# Side-chain replacements in a nanobody against a phage regulatory protein

A tyrosine on an exposed β-strand, beside a group of helices, marked the site studied on the target, a phage regulatory protein from Enterobacterales. Binding was never measured, and all structures and outcomes described here were computed.

Target sequence: MATLISIYIPKAKLTTKEFAELHGMKPRTVRSWCEKGILSQDKKSHKNSRNTIHYLKYIERQTRQALGHNRFQIIVGREPSCTQ

Starting nanobody: QVQLQESGGGLVQAGGSLRLSCAASGRTSSIFSTGWYRQAPGKEREFVATISRAEILIYADSVKGRFTISRDNAKNTVYLQMNSLKPEDTAVYYCAAALPDPLNFIPTDEDDMDYWGQGTQVTVSS

Predicted starting complex, target first:
Amino acid sequence: MATLISIYIPKAKLTTKEFAELHGMKPRTVRSWCEKGILSQDKKSHKNSRNTIHYLKYIERQTRQALGHNRFQIIVGREPSCTQ
Amino acid sequence: QVQLQESGGGLVQAGGSLRLSCAASGRTSSIFSTGWYRQAPGKEREFVATISRAEILIYADSVKGRFTISRDNAKNTVYLQMNSLKPEDTAVYYCAAALPDPLNFIPTDEDDMDYWGQGTQVTVSS
Repeated sequence: MATLISIYIPKAKLTTKEFAELHGMKPRTVRSWCEKGILSQDKKSHKNSRNTIHYLKYIERQTRQALGHNRFQIIVGREPSCTQ
Repeated sequence: QVQLQESGGGLVQAGGSLRLSCAASGRTSSIFSTGWYRQAPGKEREFVATISRAEILIYADSVKGRFTISRDNAKNTVYLQMNSLKPEDTAVYYCAAALPDPLNFIPTDEDDMDYWGQGTQVTVSS
């Protein structure tokens, strides 16, 4: 099947703070989504490490649900700008 | 409320370039994403590209690699740089904007859009 759209996201993983800032949400709400399983997280490796959200996984799921099909690709990082 | 005004359309030969602008006014801080749609004569309006506050960029495959969407937040303006234009790109191009939806961060369906501009004609001659 041919891909119908291409989706560029800035990072594959985000902290809860980064997700909250990018999506205009309160950090408390993002933490609640993580607790409810709406957002997947990496397990902390030790006390001082930050929680990291599997953003690529979230966007893939959201895109599949929104389109109702899998004819898309997700590209992590900046779209190549026009270079000389 | 939000108002959108397109500019930059015109007549260009195949292989040429145009840059469309979508200037937003009103409550522009409420906008989550801004994008472009196009409608050729006798066809349904189709998705072209969007850019969101979350830095998510989305392109239809038919324009990927030829069109680039970008944003200037200081001017409340979104741009569509169109390169390598083909006669098939001939259409009225509409700017559209979506408000935040916590259930949909990928607004690509035209029904997801909350505000529309009036359109600007792009004509690509062979």

Numbering ran sequentially along each chain, without an antibody scheme. In the starting model, the binder's CDR2 and adjoining framework paired with the backbone of target L4, S6 and Y8, while CDR3 lay against the helices.

## Trial 1: E55→Y + P102→W

Binder E55 in CDR2 rested on target P10, and P102 in CDR3 grazed target W33 and Y58. Following the replacements, the complex showed essentially unchanged predicted binding, and the start remained the running best. Y55 only skimmed target Y8 and P10, while W102 reached target M25, so a loss may have offset a gain.

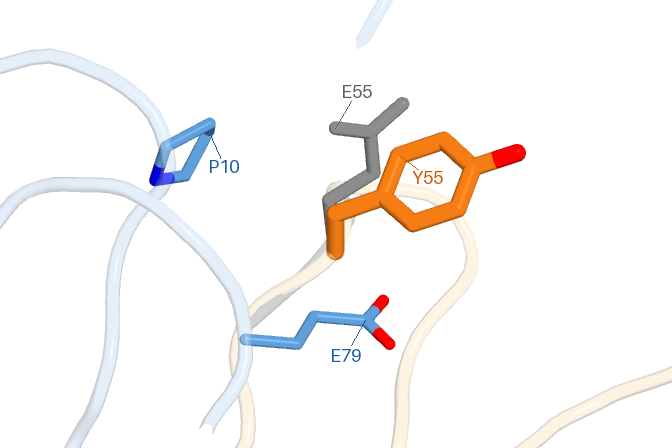
E55→Y near target P10 and E79, with the old side chain gray, the new one orange and target residues blue. Only one of the repeated predictions is pictured each time, with dashes for its possible hydrogen bonds; the text follows the consensus of the predictions, so the two can differ.

## Trial 2: Y59→R + I106→T

Binder Y59 in CDR2 paired with the target S6 backbone, touched target Y8 and hydrogen-bonded to target E79. I106 in CDR3 contacted target I59 and T63. Upon replacement, the complex was predicted to form more readily, and both changes were carried forward.

R59 kept the backbone pairing, hydrogen-bonded to target Y8 and formed a salt bridge with target E79. T106 met target I7 and hydrogen-bonded to target T63. Better polar matching at either position could explain the gain.

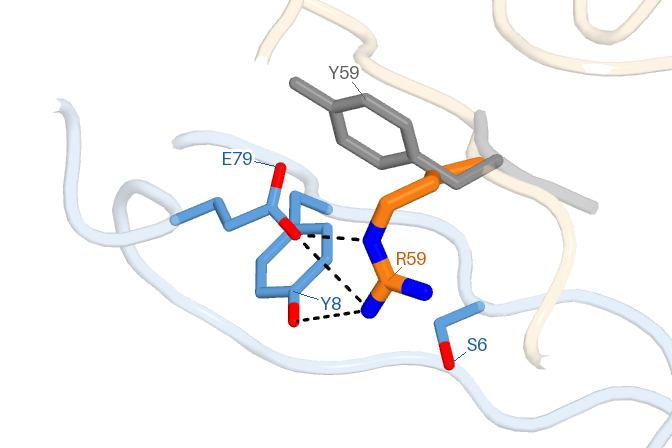
Y59→R beside target S6, Y8 and E79.

## Trial 3: E55→L + D109→R

Binder E55 lay against target P10 and L22, whereas D109 in CDR3 had no lasting contact. The variant was expected to bind more avidly than the running best and succeeded it. L55 kept the same nonpolar partners, which probably suited leucine better than a carboxylate, and R109 reached target L67. Their contributions were not separated.

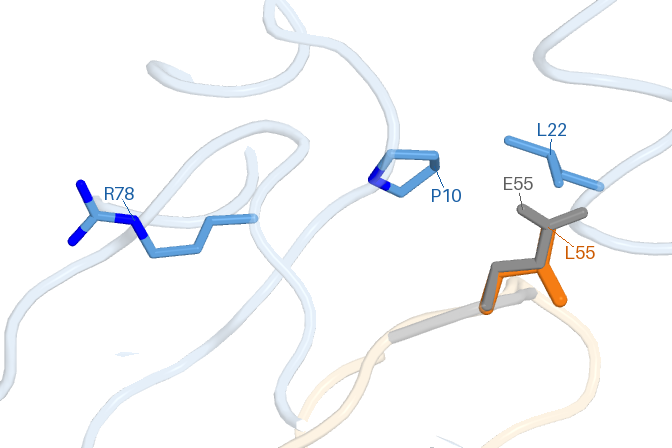
E55→L with target P10, L22 and R78.

## Trial 4: A54→E + I58→V

In the binder's CDR2, A54 touched target L22 and H23, and I58 covered target I5 and I7. Introducing the pair sharply lowered predicted affinity, and neither was kept. E54 found no stable partner, V58 retained both isoleucines, and binder I56 lost target I9. A charge in a snug spot, thinner strand packing or both may have been responsible.

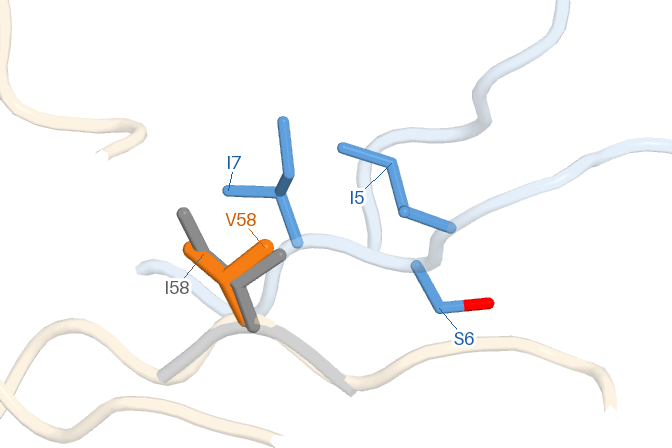
I58→V against target I5, S6 and I7.

## Trial 5: F105→N + T106→H

Binder F105 in CDR3 nestled among target F19, H23, Y58, I59 and Q62, while T106 engaged target I7 and T63. Following these replacements, modelled binding was impaired, and the running best stood. N105 made only glancing contacts, H106 kept the hydrogen bond to target T63, and the binder shifted, breaking its L57 pairing with target Y8. Losing the ring or enlarging its neighbour may have unseated the loop.

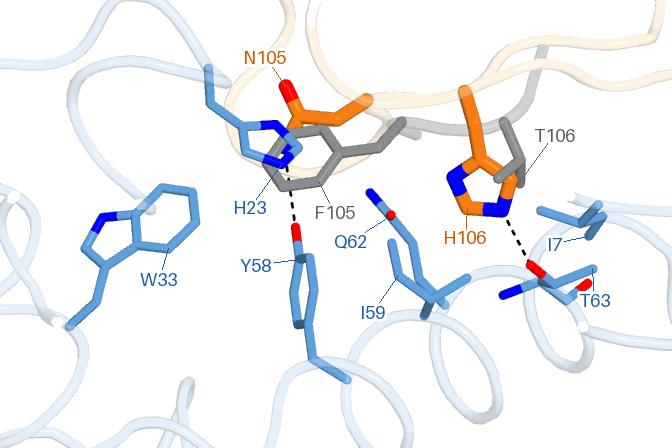
F105→N + T106→H among target H23, Y58, Q62 and T63.

## Trial 6: A54→W + L55→V

Binder A54 contacted target L22 and H23, and L55 contacted target P10 and L22. Upon replacement, the complex was expected to form far less readily, and the pair was dropped. W54 lay on target E21 and L22, while V55 merely brushed target Y8. The bulky indole or the shorter valine plausibly disturbed the seating of CDR2.

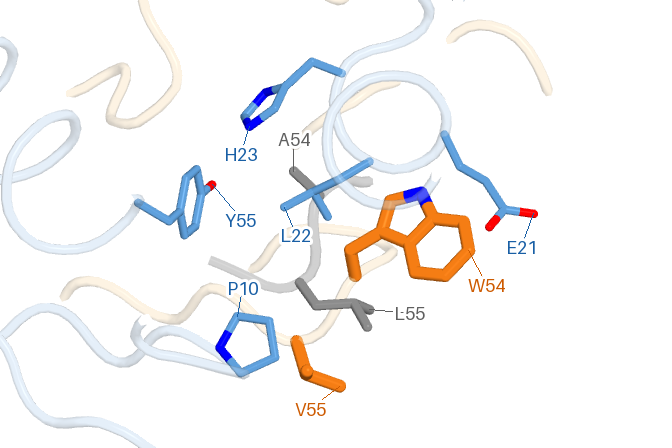
A54→W + L55→V near target P10, E21, L22 and H23.

## Trial 7: I58→V + R109→Y

Binder I58 sat on target I5 and I7, and R109 on target L67. The variant was predicted to bind less avidly than the running best and was set aside. Both positions kept their partners, and Y109 added a hydrogen bond to the target L67 backbone, so the contacts did not explain the decline.

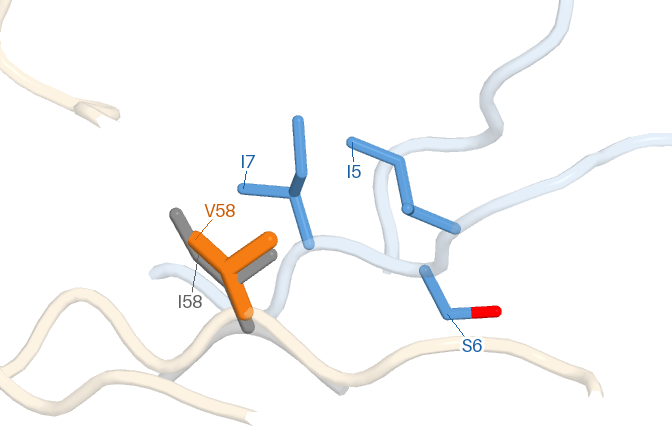
I58→V beside target I5, S6 and I7.

## Trial 8: R53→Y

Binder R53 in CDR2 scarcely reached target L22. Introducing tyrosine greatly lowered computed affinity, so arginine stayed. Y53 settled on target L22 and H23, but binder D61 lost contacts with target I5 and S6, and binder P102 lost its hydrogen bond to target Q62. Accommodating the ring may have strained the wider interface.

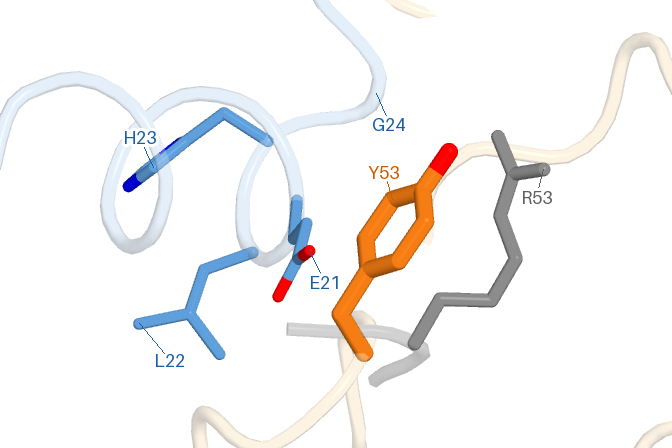
R53→Y near target E21, L22, H23 and G24.

## Trial 9: F32→Y

Binder F32 in CDR1 lightly touched target H23. Following F32→Y, the complex showed improved predicted binding, and this variant became the running best. Y32 made the same marginal contact, leaving the gain unexplained.

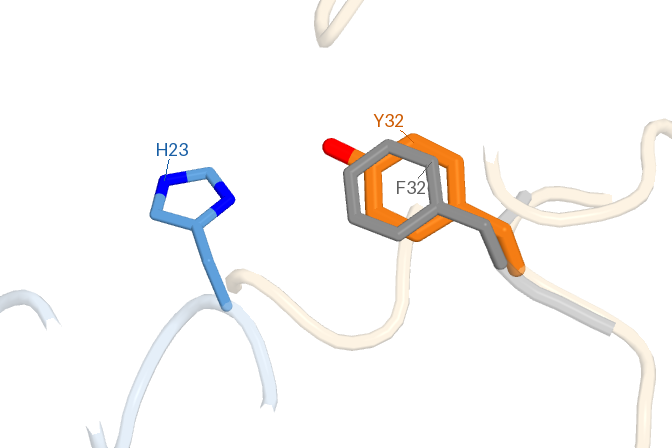
F32→Y beside target H23.

## Trial 10: F105→P

Binder F105 contacted target F19, H23, Y58, I59 and Q62. Upon F105→P, the modelled complex formed about as readily, and phenylalanine was retained. P105 still met target Y58, I59 and Q62, and the binder P102 backbone switched its hydrogen bond from target Q62 to target Y58. Proline's rigid, nonpolar ring may have compensated for its smaller reach.

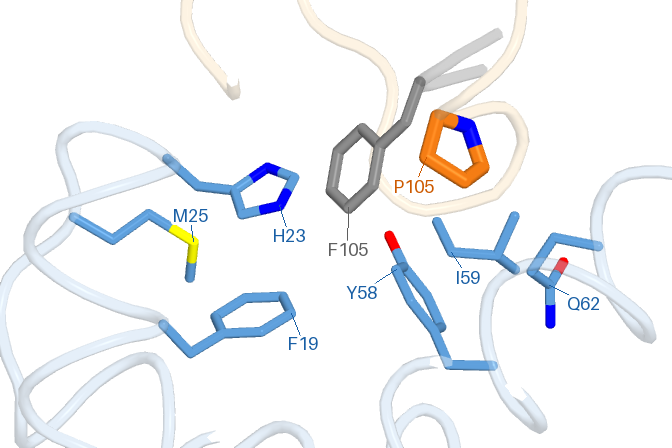
F105→P among target F19, H23, Y58, I59 and Q62.

## Trial 11: I58→D

Binder I58 lay across target I5 and I7. With aspartate there, the binder was expected to bind far less avidly than the running best, which stood. D58 left both isoleucines for target S6 and Y8, and binder I56 took over from L57 in pairing with target Y8. The strand apparently slipped to keep the charge off the hydrophobic patch.

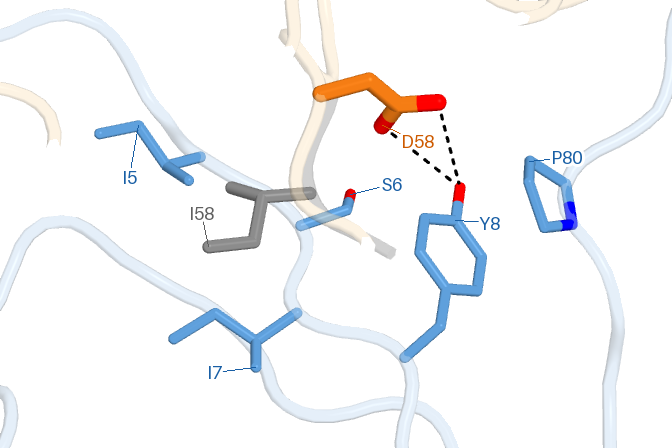
I58→D with target I5, S6, I7 and Y8.

## Trial 12: A54→F

Binder A54 rested against target L22. Introducing phenylalanine steeply lowered predicted affinity, and alanine was kept. F54 still touched target L22, but binder L55 no longer did, suggesting that the ring crowded out its neighbour.

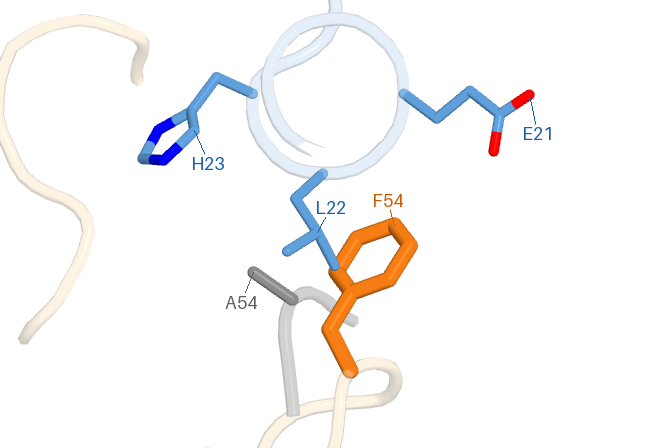
A54→F against target E21, L22 and H23.

## Trial 13: I56→Y + I58→Y

Binder I56 in CDR2 contacted target I9, and I58 contacted target I5 and I7. Following the replacements, computed binding was severely impaired, and both were discarded. The binder moved, with its Y56 pairing with the backbone of target Y8 and its Y58 with that of target S6. The tyrosines were probably too large for the original fit against the isoleucines.

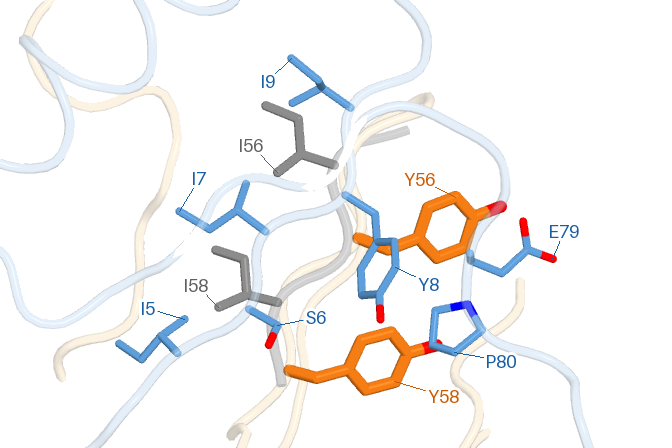
I56→Y + I58→Y along target I5, S6, I7, Y8 and I9.

## Trial 14: A54→P + R109→K

Binder A54 touched target L22, while R109 lay on target L67 and hydrogen-bonded to its backbone. Upon replacement, the complex was predicted to form much less readily, and neither change was adopted. P54 met target L22 and H23, binder L55 lost target L22, and K109 hydrogen-bonded to the target A66 backbone instead. Proline may have distorted CDR2, although lysine could also have contributed.

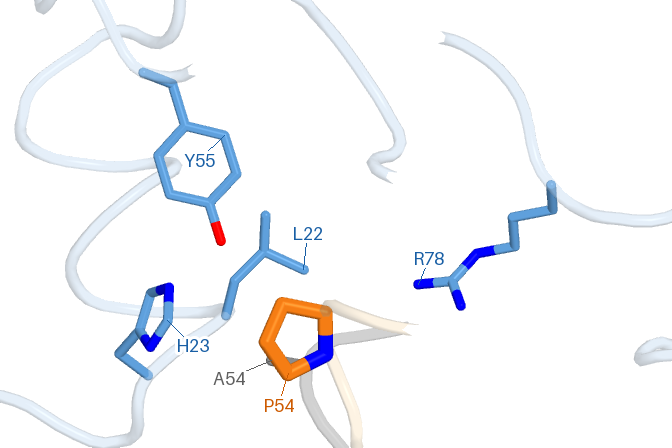
A54→P near target L22, H23, Y55 and R78.

## Trial 15: R59→Y + F105→P

Binder R59 formed a salt bridge with target E79, and F105 sat among the target helices. The variant was expected to bind about as avidly as the running best, which was retained. Y59 kept the backbone pairing with target S6 and rested on target Y8, while P105 contacted target Y58, I59 and Q62. The salt bridge thus appeared dispensable.

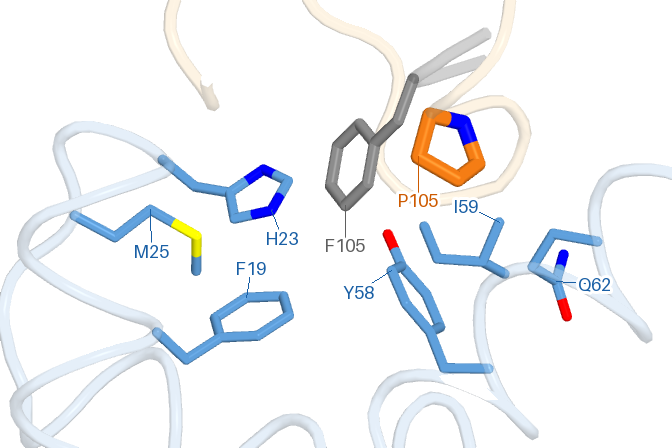
F105→P with target F19, H23, Y58, I59 and Q62.

## Trial 16: I58→N + T106→Q

Binder I58 covered target I5 and I7, and T106 engaged target I7 and T63. Introducing the two amides greatly lowered predicted affinity, and they were not kept. The binder could not be placed reliably, so no new contacts could be assigned. A polar residue at binder position 58 was a plausible but unisolated cause.

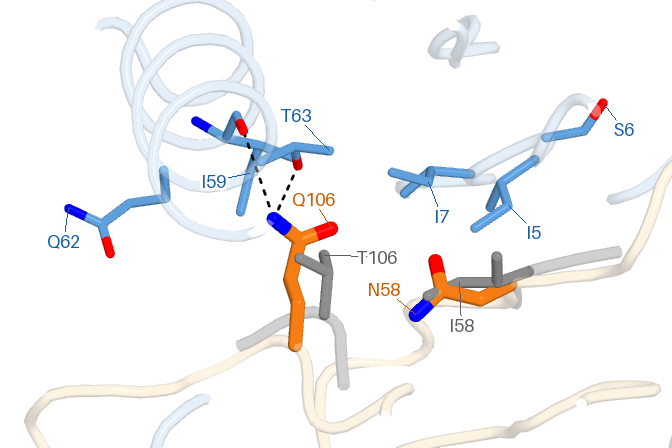
I58→N + T106→Q with target I5, I7, Q62 and T63.

## Trial 17: L57→R + R59→Y

Binder L57 and R59 in CDR2 both contacted target Y8 and E79. Following the replacements, modelled binding was about the same, and the running best stayed. Both positions preserved their backbone pairing. R57 took over the salt bridge to target E79 but approached the like charge of target R78, effects that may have cancelled.

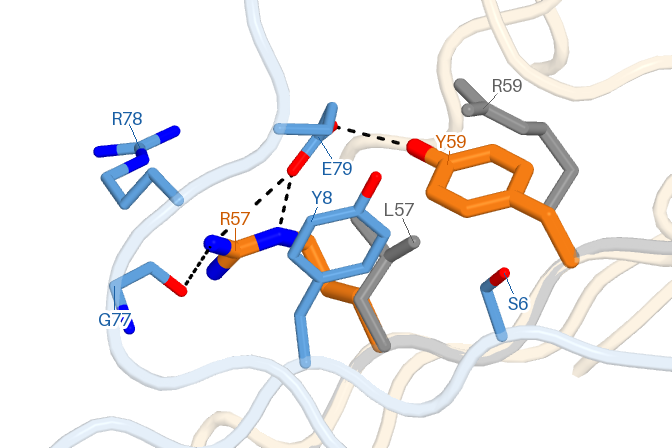
L57→R + R59→Y beside target S6, Y8, R78 and E79.

## F32→Y + E55→L + Y59→R + I106→T + D109→R

The overall best design combined the replacements from trials 2, 3 and 9. It had a confidently modelled interface and was predicted to bind far better than the start.

Final nanobody: QVQLQESGGGLVQAGGSLRLSCAASGRTSSIYSTGWYRQAPGKEREFVATISRALILIRADSVKGRFTISRDNAKNTVYLQMNSLKPEDTAVYYCAAALPDPLNFTPTREDDMDYWGQGTQVTVSS

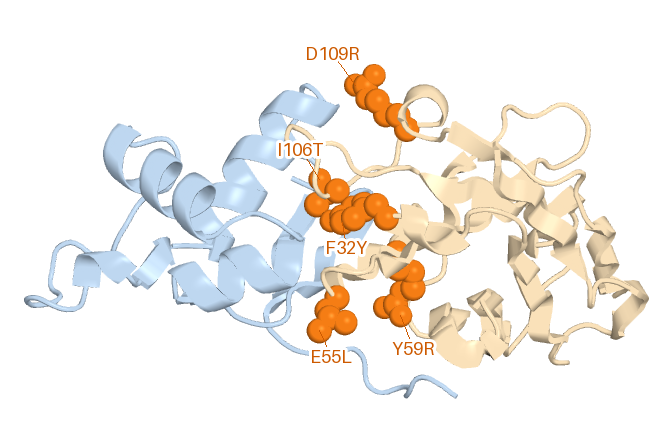
The whole final complex, with the target pale blue, the binder pale orange and side chains that differ from the start as orange spheres.

The predictions favored a binder that extended the target's strand through the backbones of binder residues 57, 59 and 61, with I56 and I58 covering target I5, I7 and I9. Near target L22, they favored a small A54 beside a nonpolar L55, together with binder R53 and, for unclear reasons, Y32. In CDR3, position 105 accepted either phenylalanine or proline against the helices, while T106 and R109, each adopted as part of a pair, offered hydrogen bonds to target T63 and L67. Binder position 59 tolerated arginine or tyrosine.

The changes to avoid, by these predictions, were a charge at binder position 58 and aromatic bulk at 53 or 54. Paired replacements also argued against glutamate or proline at 54, tyrosine at 56, and valine, asparagine or tyrosine at 58.